Tuning a minibinder against an Aspergillus cyanovirin-N domain protein

The target is a cyanovirin-N domain-containing protein from Aspergillus, possibly just one domain of it. The site is mostly loops, mixing aromatic rings, charged side chains and exposed backbone.

Target sequence: MEKRCREISIHEAPRDDYRGSLYAFVDTICTNDPKNDPNHHKNASGKDRHKPKERSSTVNLDRCLGWDKNNGGLIKEIDGHATYYGLCWGCHYKRGTKDGENNLSCWCKHGKGEKVQDPATKKLGIMTQFDLGPLLKVFPSGSVGCSHWDYS

Starting binder, 94 residues: NNDEDFSPEDKLNILIYDMYQELTKLVRKYHIKKEKGEKADFKKLKKELEKIIKKYKKKIPKKDYKEVAKEFKERVREYIPDEKEREELLKLVN

Modelled complex:
């Protein structure tokens, strides 16, 4: 991701649900792969034929992340709905991290052990960290999605 | 993971989450079999989904059930390309 993306951040947005939960979205600005992007030549001509183009994307982390009931915290899970009903919350991206580092942090509910209060929300849970690298994929178009999605 | 450490509200939210997960995993498993060209049994899928719906519907409030149903319908629309099969599954959670 970091090789093709100059911007990676997280924003939260309200869910249309009665419990006041927030979605967590990953926002990216990433470059296409001109050789493999089927739409690259549609808007490119002459000297610009080989020049990479930037694409903005927004990915709902609930499509790629779940809540691990057994161990607490985040788990890679197709359509896992980690933020569903506030099971995980307060997700943020750690600036300047690389793929293979735990660059995602969220609070999650935890069923055992010592719980810690999130100072921002006063909710009890654990601060968990996760590697976004295996979770997301930069497609040839420069769009970003869950790694299990099959786009070109 | 110990249920005694969760609040009553957390236990309800976990129960609702479990319902969503069980339903969605079955639909995704069926979808994956169809994509691989393997035999996929729609009648079996429907019967297993009905069993899960019956299990949870009596355990959670109607309002929470409606929210799970809404989220499940979105996954059915995404994973089930056959219009007839899709409409049958959407009706299961009405």
């Amino acid at each position: 991701m970091e090789k093709r993306c100059r911007e990676i951040s997280i924003h939260e947005a309200p869910r249309d649900d009665y419990r006041g939960s927030l979605y967590a979205f990953v926002d990216t600005i990433c470059t296409n792969d001109p050789k493999n992007d089927p739409n690259h030549h549609k808007n490119a001509s002459g000297k610009d034929r080989h020049k990479p183009k930037e694409r903005s994307s927004t990915v709902n982390l609930d499509r790629c992340l779940g809540w691990d009931k057994n161990n607490g915290g985040l788990i890679k899970e197709i359509d896992g709905h980690a933020t569903y009903y506030g099971l995980c919350w307060g997700c943020h991206y750690k600036r300047g991290t690389k793929d293979g580092e735990n660059n995602l942090s969220c609070w999650c509910k935890h069923g055992k052990g010592e719980k810690v209060q999130d100072p921002a929300t006063k909710k009890l849970g654990i601060m968990t960290q996760f590697d976004l690298g295996p979770l997301l994929k930069v497609f040839p178009s420069g769009s970003v999605g869950c790694s299990h999605w099959d786009y070109s | 993971n110990n249920d005694e450490d969760f609040s009553p509200e957390d236990k309800l939210n976990i129960l609702i989450y479990d319902m969503y997960q069980e339903l969605t995993k079955l639909v995704r498993k069926y979808h994956i079999k169809k994509e691989k060209g393997e035999k996929a049994d729609f009648k079996k899928l429907k019967k297993e989904l009905e069993k899960i719906i019956k299990k949870y519907k009596k355990k959670i409030p109607k309002k929470d059930y409606k929210e799970v149903a809404k989220e499940f319908k979105e996954r059915v629309r995404e994973y089930i390309p056959d219009e007839k099969e899709r409409e049958e599954l959407l009706k299961l959670v009405n």

The binder meets the site mainly through its first and third helices. All structures here, and all verdicts on binding, come from computation rather than experiment. Each design makes a few swaps in the parent, the best binder so far.

Q: What do N1T and D18E do? Binder N1 touches the target's N70, and binder D18 forms a salt bridge with target K69.

A: Predicted binding holds steady, and the parent stays. T1 has no lasting contact, while E18 keeps the bridge, suggesting that either acid can serve.

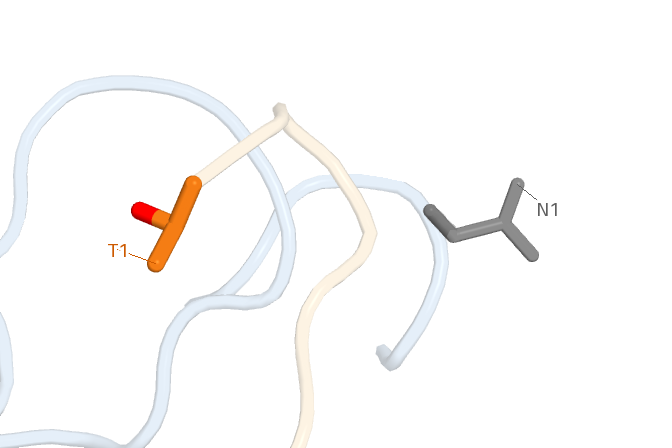
N1T, with the old binder laid onto the new pose and no target residue near enough to draw; close-ups show old side chains in gray, new in orange and target residues in blue. These views use one predicted model apiece and draw its polar contacts as dashes; the discussion ignores those that don't recur across predictions.

Q: What about D5N, E9K and K70D? Binder D5's backbone hydrogen-bonds to target K115, binder E9 grazes target R19, and binder K70 pairs with target D16.

A: The predicted effect is negative, so the swaps are dropped. N5 keeps its bond, but K9 puts positive charge near target R19 and D70 loses the salt bridge. Either charge reversal could be responsible.

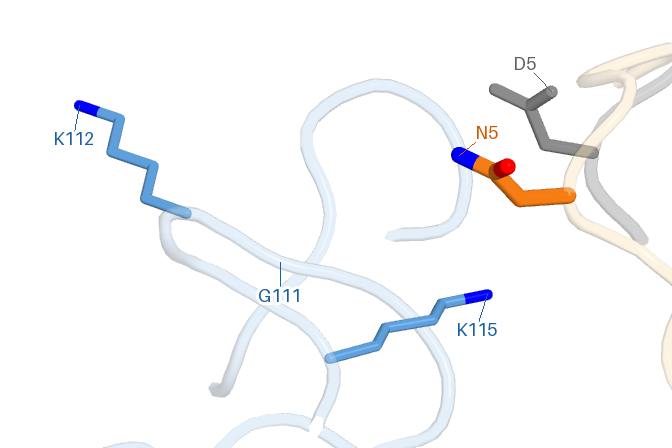
D5N with target G111, K112 and K115.

Q: How do L12A and V68Y fare? Binder L12 brushes target R19, and binder V68 brushes target Y84 and Y85.

A: Binding is predicted to stay level, leaving the parent in place. A12 makes no regular contact and Y68 still only skims the tyrosines, so both positions seem peripheral.

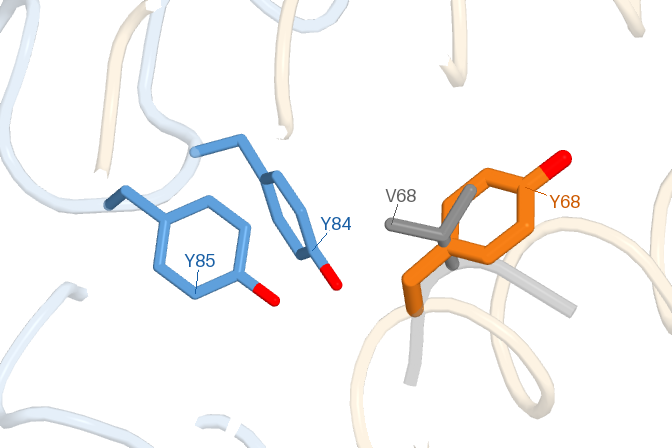
V68Y with target Y84 and Y85.

Q: What follows from Y17L and Q21E? Binder Y17 lies against target W67, G80, H81 and L87, hydrogen-bonding to the W67 and G80 backbones. Binder Q21 also bonds to that G80 backbone.

A: The predicted effect is neutral, and neither is kept. L17 retains only target L87, while E21 bridges to target K69 but sits near the acidic E77. Gains may offset losses.

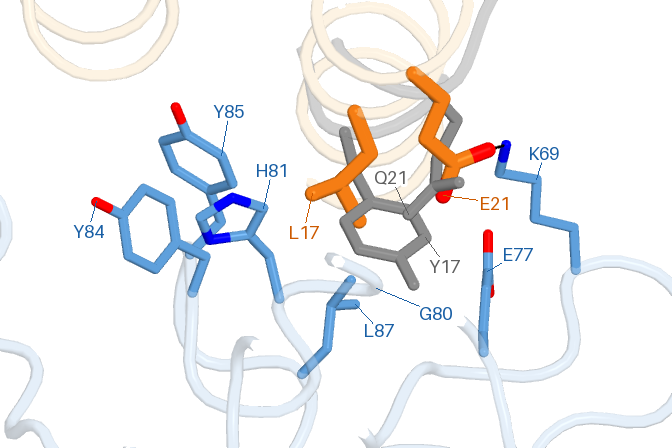
Y17L and Q21E with target K69, E77, G80, H81 and L87.

Q: And E71R with R75Q? Binder E71 rests on target Y84, while binder R75 bridges to target D79 near the like-charged R63.

A: Predicted binding hardly moves, so the parent stands. R71 keeps target Y84 and pairs with D16, perhaps compensating for Q75, which only grazes target D79 and H81.

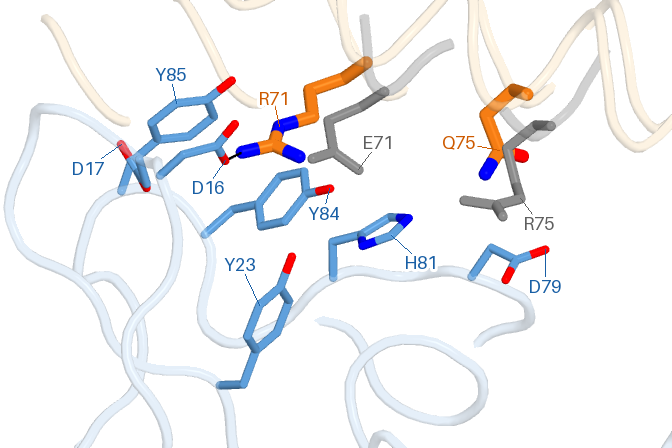
E71R and R75Q with target D16, D79, H81 and Y84.

Q: What happens with R75K and E78R? Binder R75 pairs with target D79 near R63; binder E78 does the opposite, pairing with target R63 near D79.

A: This design is predicted to boost binding and becomes the parent. K75 leans on target D79, while R78 takes over that salt bridge and lies against target R63 despite their like charges. The rearrangement may fit better, though neither swap is isolated.

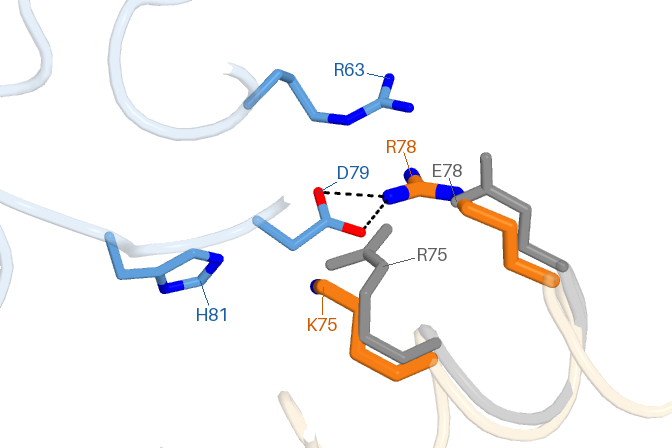
R75K and E78R with target R63, D79 and H81.

Q: How about F6Y, L12F and D18P? In the binder's opening loop, F6 nestles against target W67, H110 and G111. Binder L12 skims target R19, and binder D18 pairs with target K69.

A: The predicted effect is strongly negative, and the design is discarded. No reliable complex emerges, so contacts cannot explain it. Proline is a plausible suspect, since it removes the acid and tends to disrupt helices.

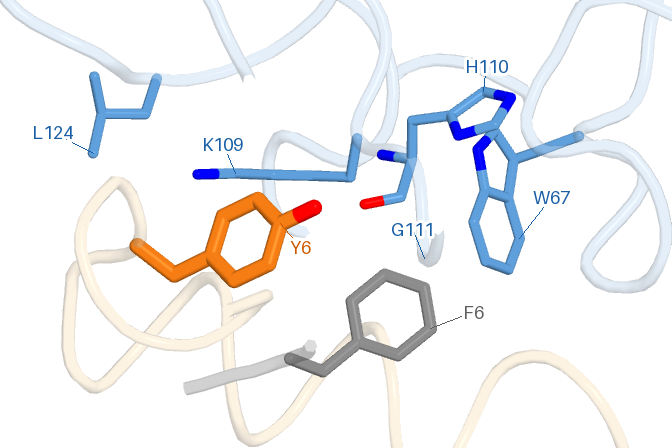
F6Y, laid onto the earlier design's pose, with target W67, K109, H110 and G111.

Q: What do L12I and K75H bring? Binder L12 lightly touches target R19, and binder K75 leans on target D79.

A: They are predicted to diminish binding and are left behind. Both new residues keep their predecessors' contacts, so the interface offers little explanation. Isoleucine's branching may suit the helix less well.

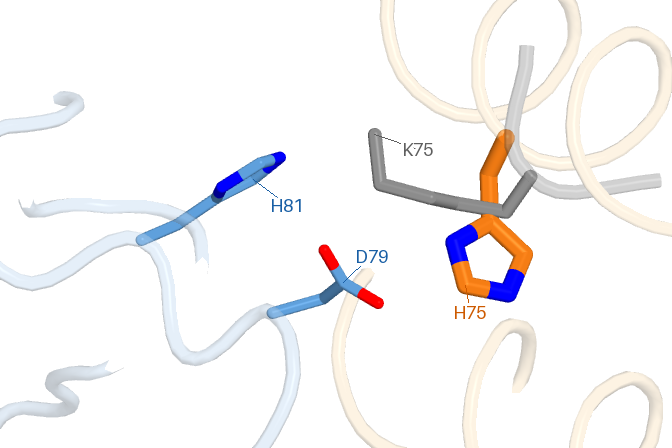
K75H with target D79 and H81.

Q: What about N2S and I14V? Binder N2 touches target K112, and binder I14 sits against target W67.

A: No real change in binding is predicted, and the parent remains. S2 loses its contact, but V14 still reaches the tryptophan, so a smaller hydrophobic side chain seems sufficient.

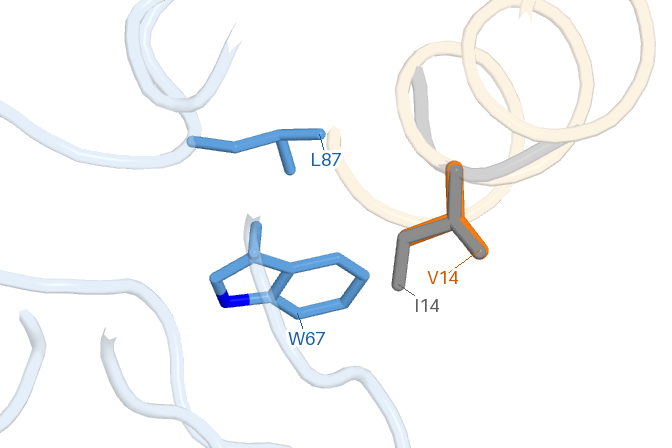
I14V with target W67 and L87.

Q: How does K75H do alongside N1S? Binder K75 rests on target D79, while binder N1 now has no consistent partner.

A: The predicted effect is positive, making this the new parent. H75 hydrogen-bonds to target D79, S1 brushes target K69 and N70, and binder E71 gains a bond to target H81. The histidine's bond may help, but K75H lacked it beside L12I, so context seems to matter.

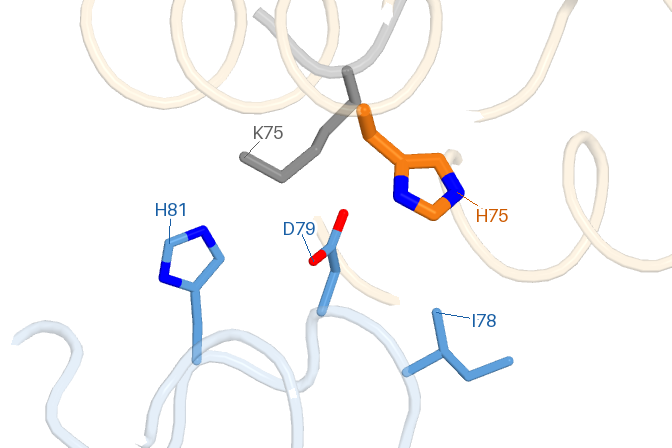
K75H with target I78, D79 and H81.

Q: What comes of Y17H, K25E and E67L? Binder Y17 bonds to target backbone and contacts W67, H81, Y84 and L87. Binder K25 grazes target E77, and binder E67 touches target Y84.

A: Together they are predicted to diminish binding sharply, and none is kept. The model finds no trustworthy pose, leaving the cause open. One possibility is repulsion between binder E25 and target E77.

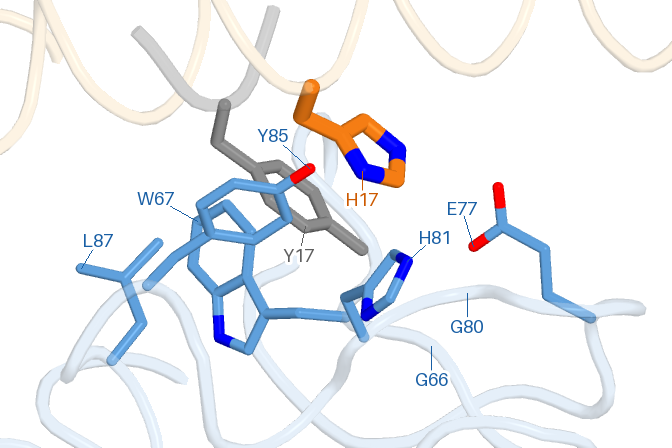
Y17H with target W67, G80, H81 and L87.

Q: And S1G with Q21I? Binder S1 skims target K69 and N70, and binder Q21 hydrogen-bonds to the backbone of target G80.

A: Binding is predicted to be preserved, and the parent stays. G1 brushes target G111 and G113, and I21 brushes target E77 and G80. The glutamine's bond appears dispensable here.

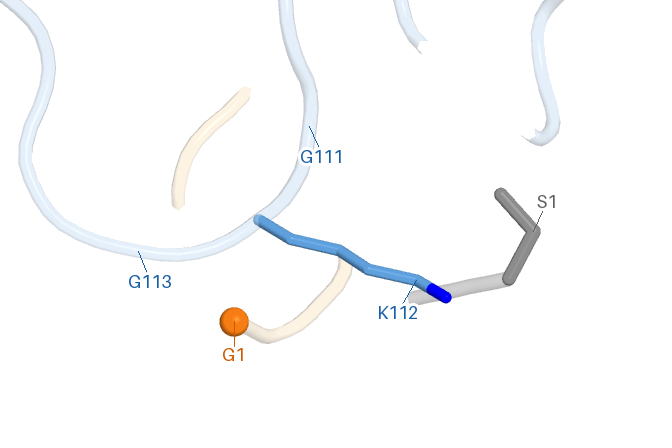
S1G, with the old binder laid onto the new pose, beside target G111, K112 and G113.

Q: What do Y17K and E67Q do? Binder Y17 spans target W67, H81, Y84 and L87 with its ring and bonds to nearby backbone, while binder E67 meets target Y84.

A: The predicted effect is heavily negative, so both are dropped. K17 keeps only target H81, Q67 shifts to target D16 and D17, and binder I14 loses target W67. Since leucine was tolerated at 17, charge in this partly hydrophobic spot may be the trouble, though E67Q could contribute.

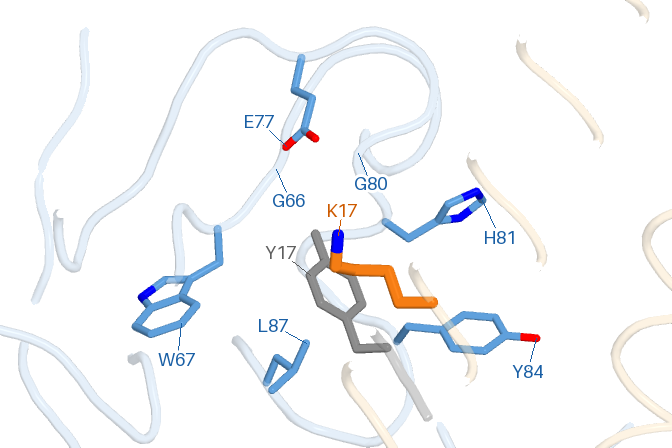
Y17K with target W67, G80, H81, Y84 and L87.

Q: What about Y17H with Y20I and T24V? Binder Y17 contacts target W67, H81, Y84 and L87. Binder Y20 bonds to target H81 and the D79 backbone, and binder T24 has no regular partner.

A: These swaps are predicted to boost binding and carry forward. H17 bonds to the target's G80 and H81 backbones and touches L87. All three new side chains contact target H81, and I20 also reaches Y84. Enclosing that histidine may be the benefit, which would point toward K25E or E67L in the earlier Y17H design.

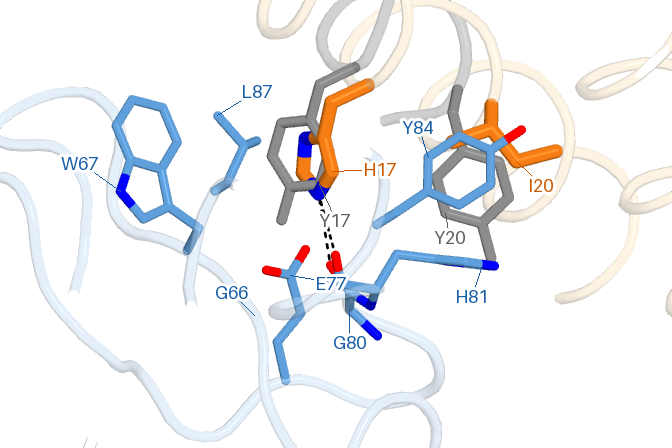
Y17H and Y20I with target G80, H81, Y84 and L87.

Q: How do H75N and R78Y fare? Binder H75 lies against target D79, and binder R78 against target R63.

A: Predicted binding falls steeply, and the parent is retained. N75 bonds to target R63 and Y78 rests on it, but binder 75 leaves target D79 and, farther away, binder N13 loses target Y85. The pose may have shifted; neither swap can be singled out.

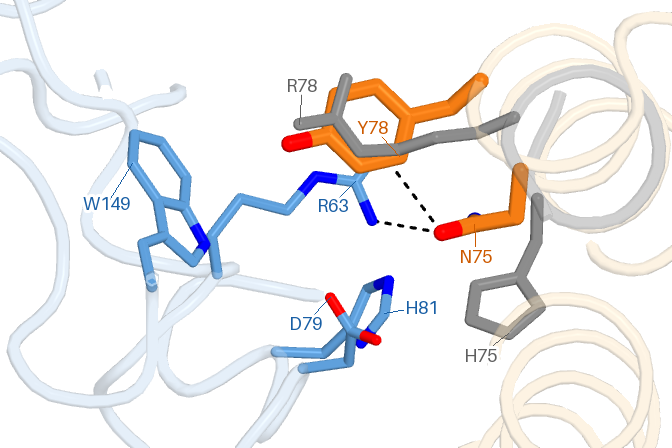
H75N and R78Y with target R63, D79, H81 and W149.

Q: What happens with E74K, R78E and L90M? Binder R78 touches target R63, while binder E74 and L90 make no lasting target contact.

A: The predicted effect is neutral, so the parent stands. E78 bridges to target R63, K74 bonds to target Y23, and M90 stays uninvolved. Binder K70 loses its bridge to target D16, possibly cancelling the gains.

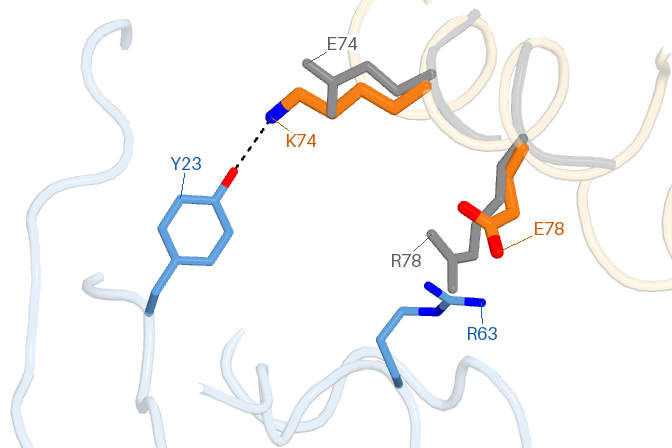
E74K and R78E with target Y23 and R63.

Q: And R78E with E22K? Binder R78 sits against target R63, and binder E22 has no steady partner.

A: Again binding is predicted to hold, and the parent stays. K22 finds no partner, while E78 pairs with target R63. In this parent, position 78 apparently accepts either charge.

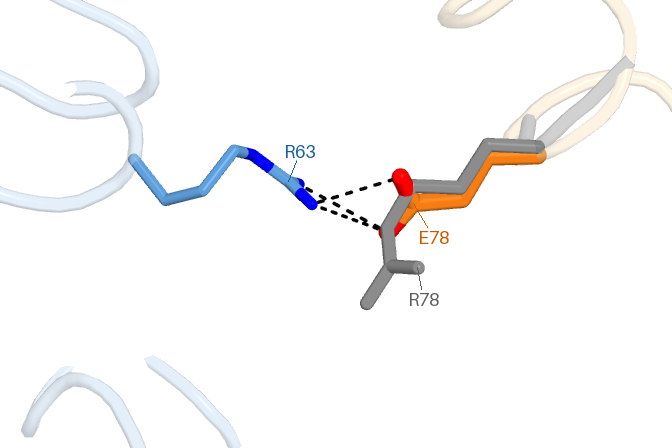
R78E with target R63.

Q: What do Q21K and E71D bring? Binder Q21 now bonds to target E77, H81 and the D79 backbone. Binder E71 bonds to target H81 and touches Y84.

A: The pair is predicted to diminish binding greatly and is dropped. K21 bridges to target E77 and the shorter D71 bonds to target Y84, but both let go of H81. Earlier parents tolerated other swaps at each position, so losing both links in this arrangement may be what hurts.

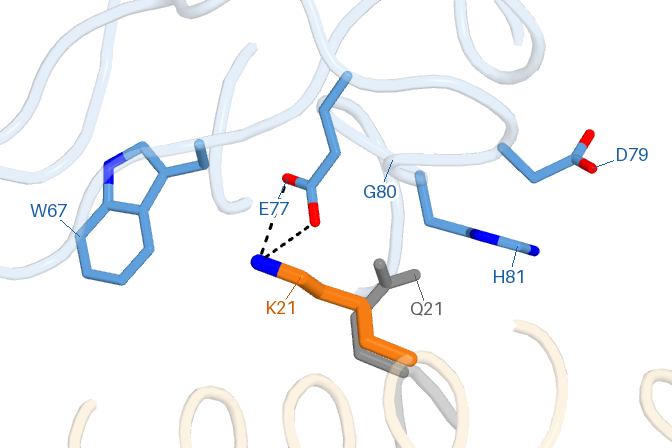
Q21K with target E77, D79, G80 and H81.

The best design overall comes from the Y17H, Y20I and T24V step and also carries N1S, R75H and E78R. It is predicted to bind far better than the start, with a confidently modelled interface.

Final sequence: SNDEDFSPEDKLNILIHDMIQELVKLVRKYHIKKEKGEKADFKKLKKELEKIIKKYKKKIPKKDYKEVAKEFKEHVRRYIPDEKEREELLKLVN

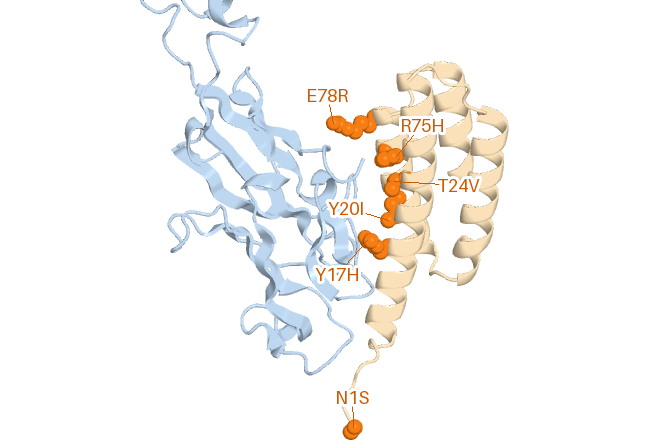
The final complex, with the target pale blue, the binder pale orange and side chains that differ from the start as orange spheres.

What does this target want? The predictions favor surrounding its H81 with histidine at binder 17, compact hydrophobic side chains at 20 and 24, and hydrogen-bonding Q21 and E71. Binder F6 and I14 (or valine) cover target W67, while binder N13 and I16 meet target Y85. Binder H75 and Y79 lie against target D79, and either arginine or glutamate at 78 suits target R63.

Around the rim, the predictions favor keeping complementary charges: binder acids at 10, 18 and 64 facing target K109, K69 and R19, and binder lysines at 25 and 70 facing target E77 and D16. They argue against proline at 18, lysine at 17, charge reversals at 9, 25 and 70, replacing E67, and the pairs H75N with R78Y and Q21K with E71D. Each warning comes from combined swaps, so individual blame remains uncertain.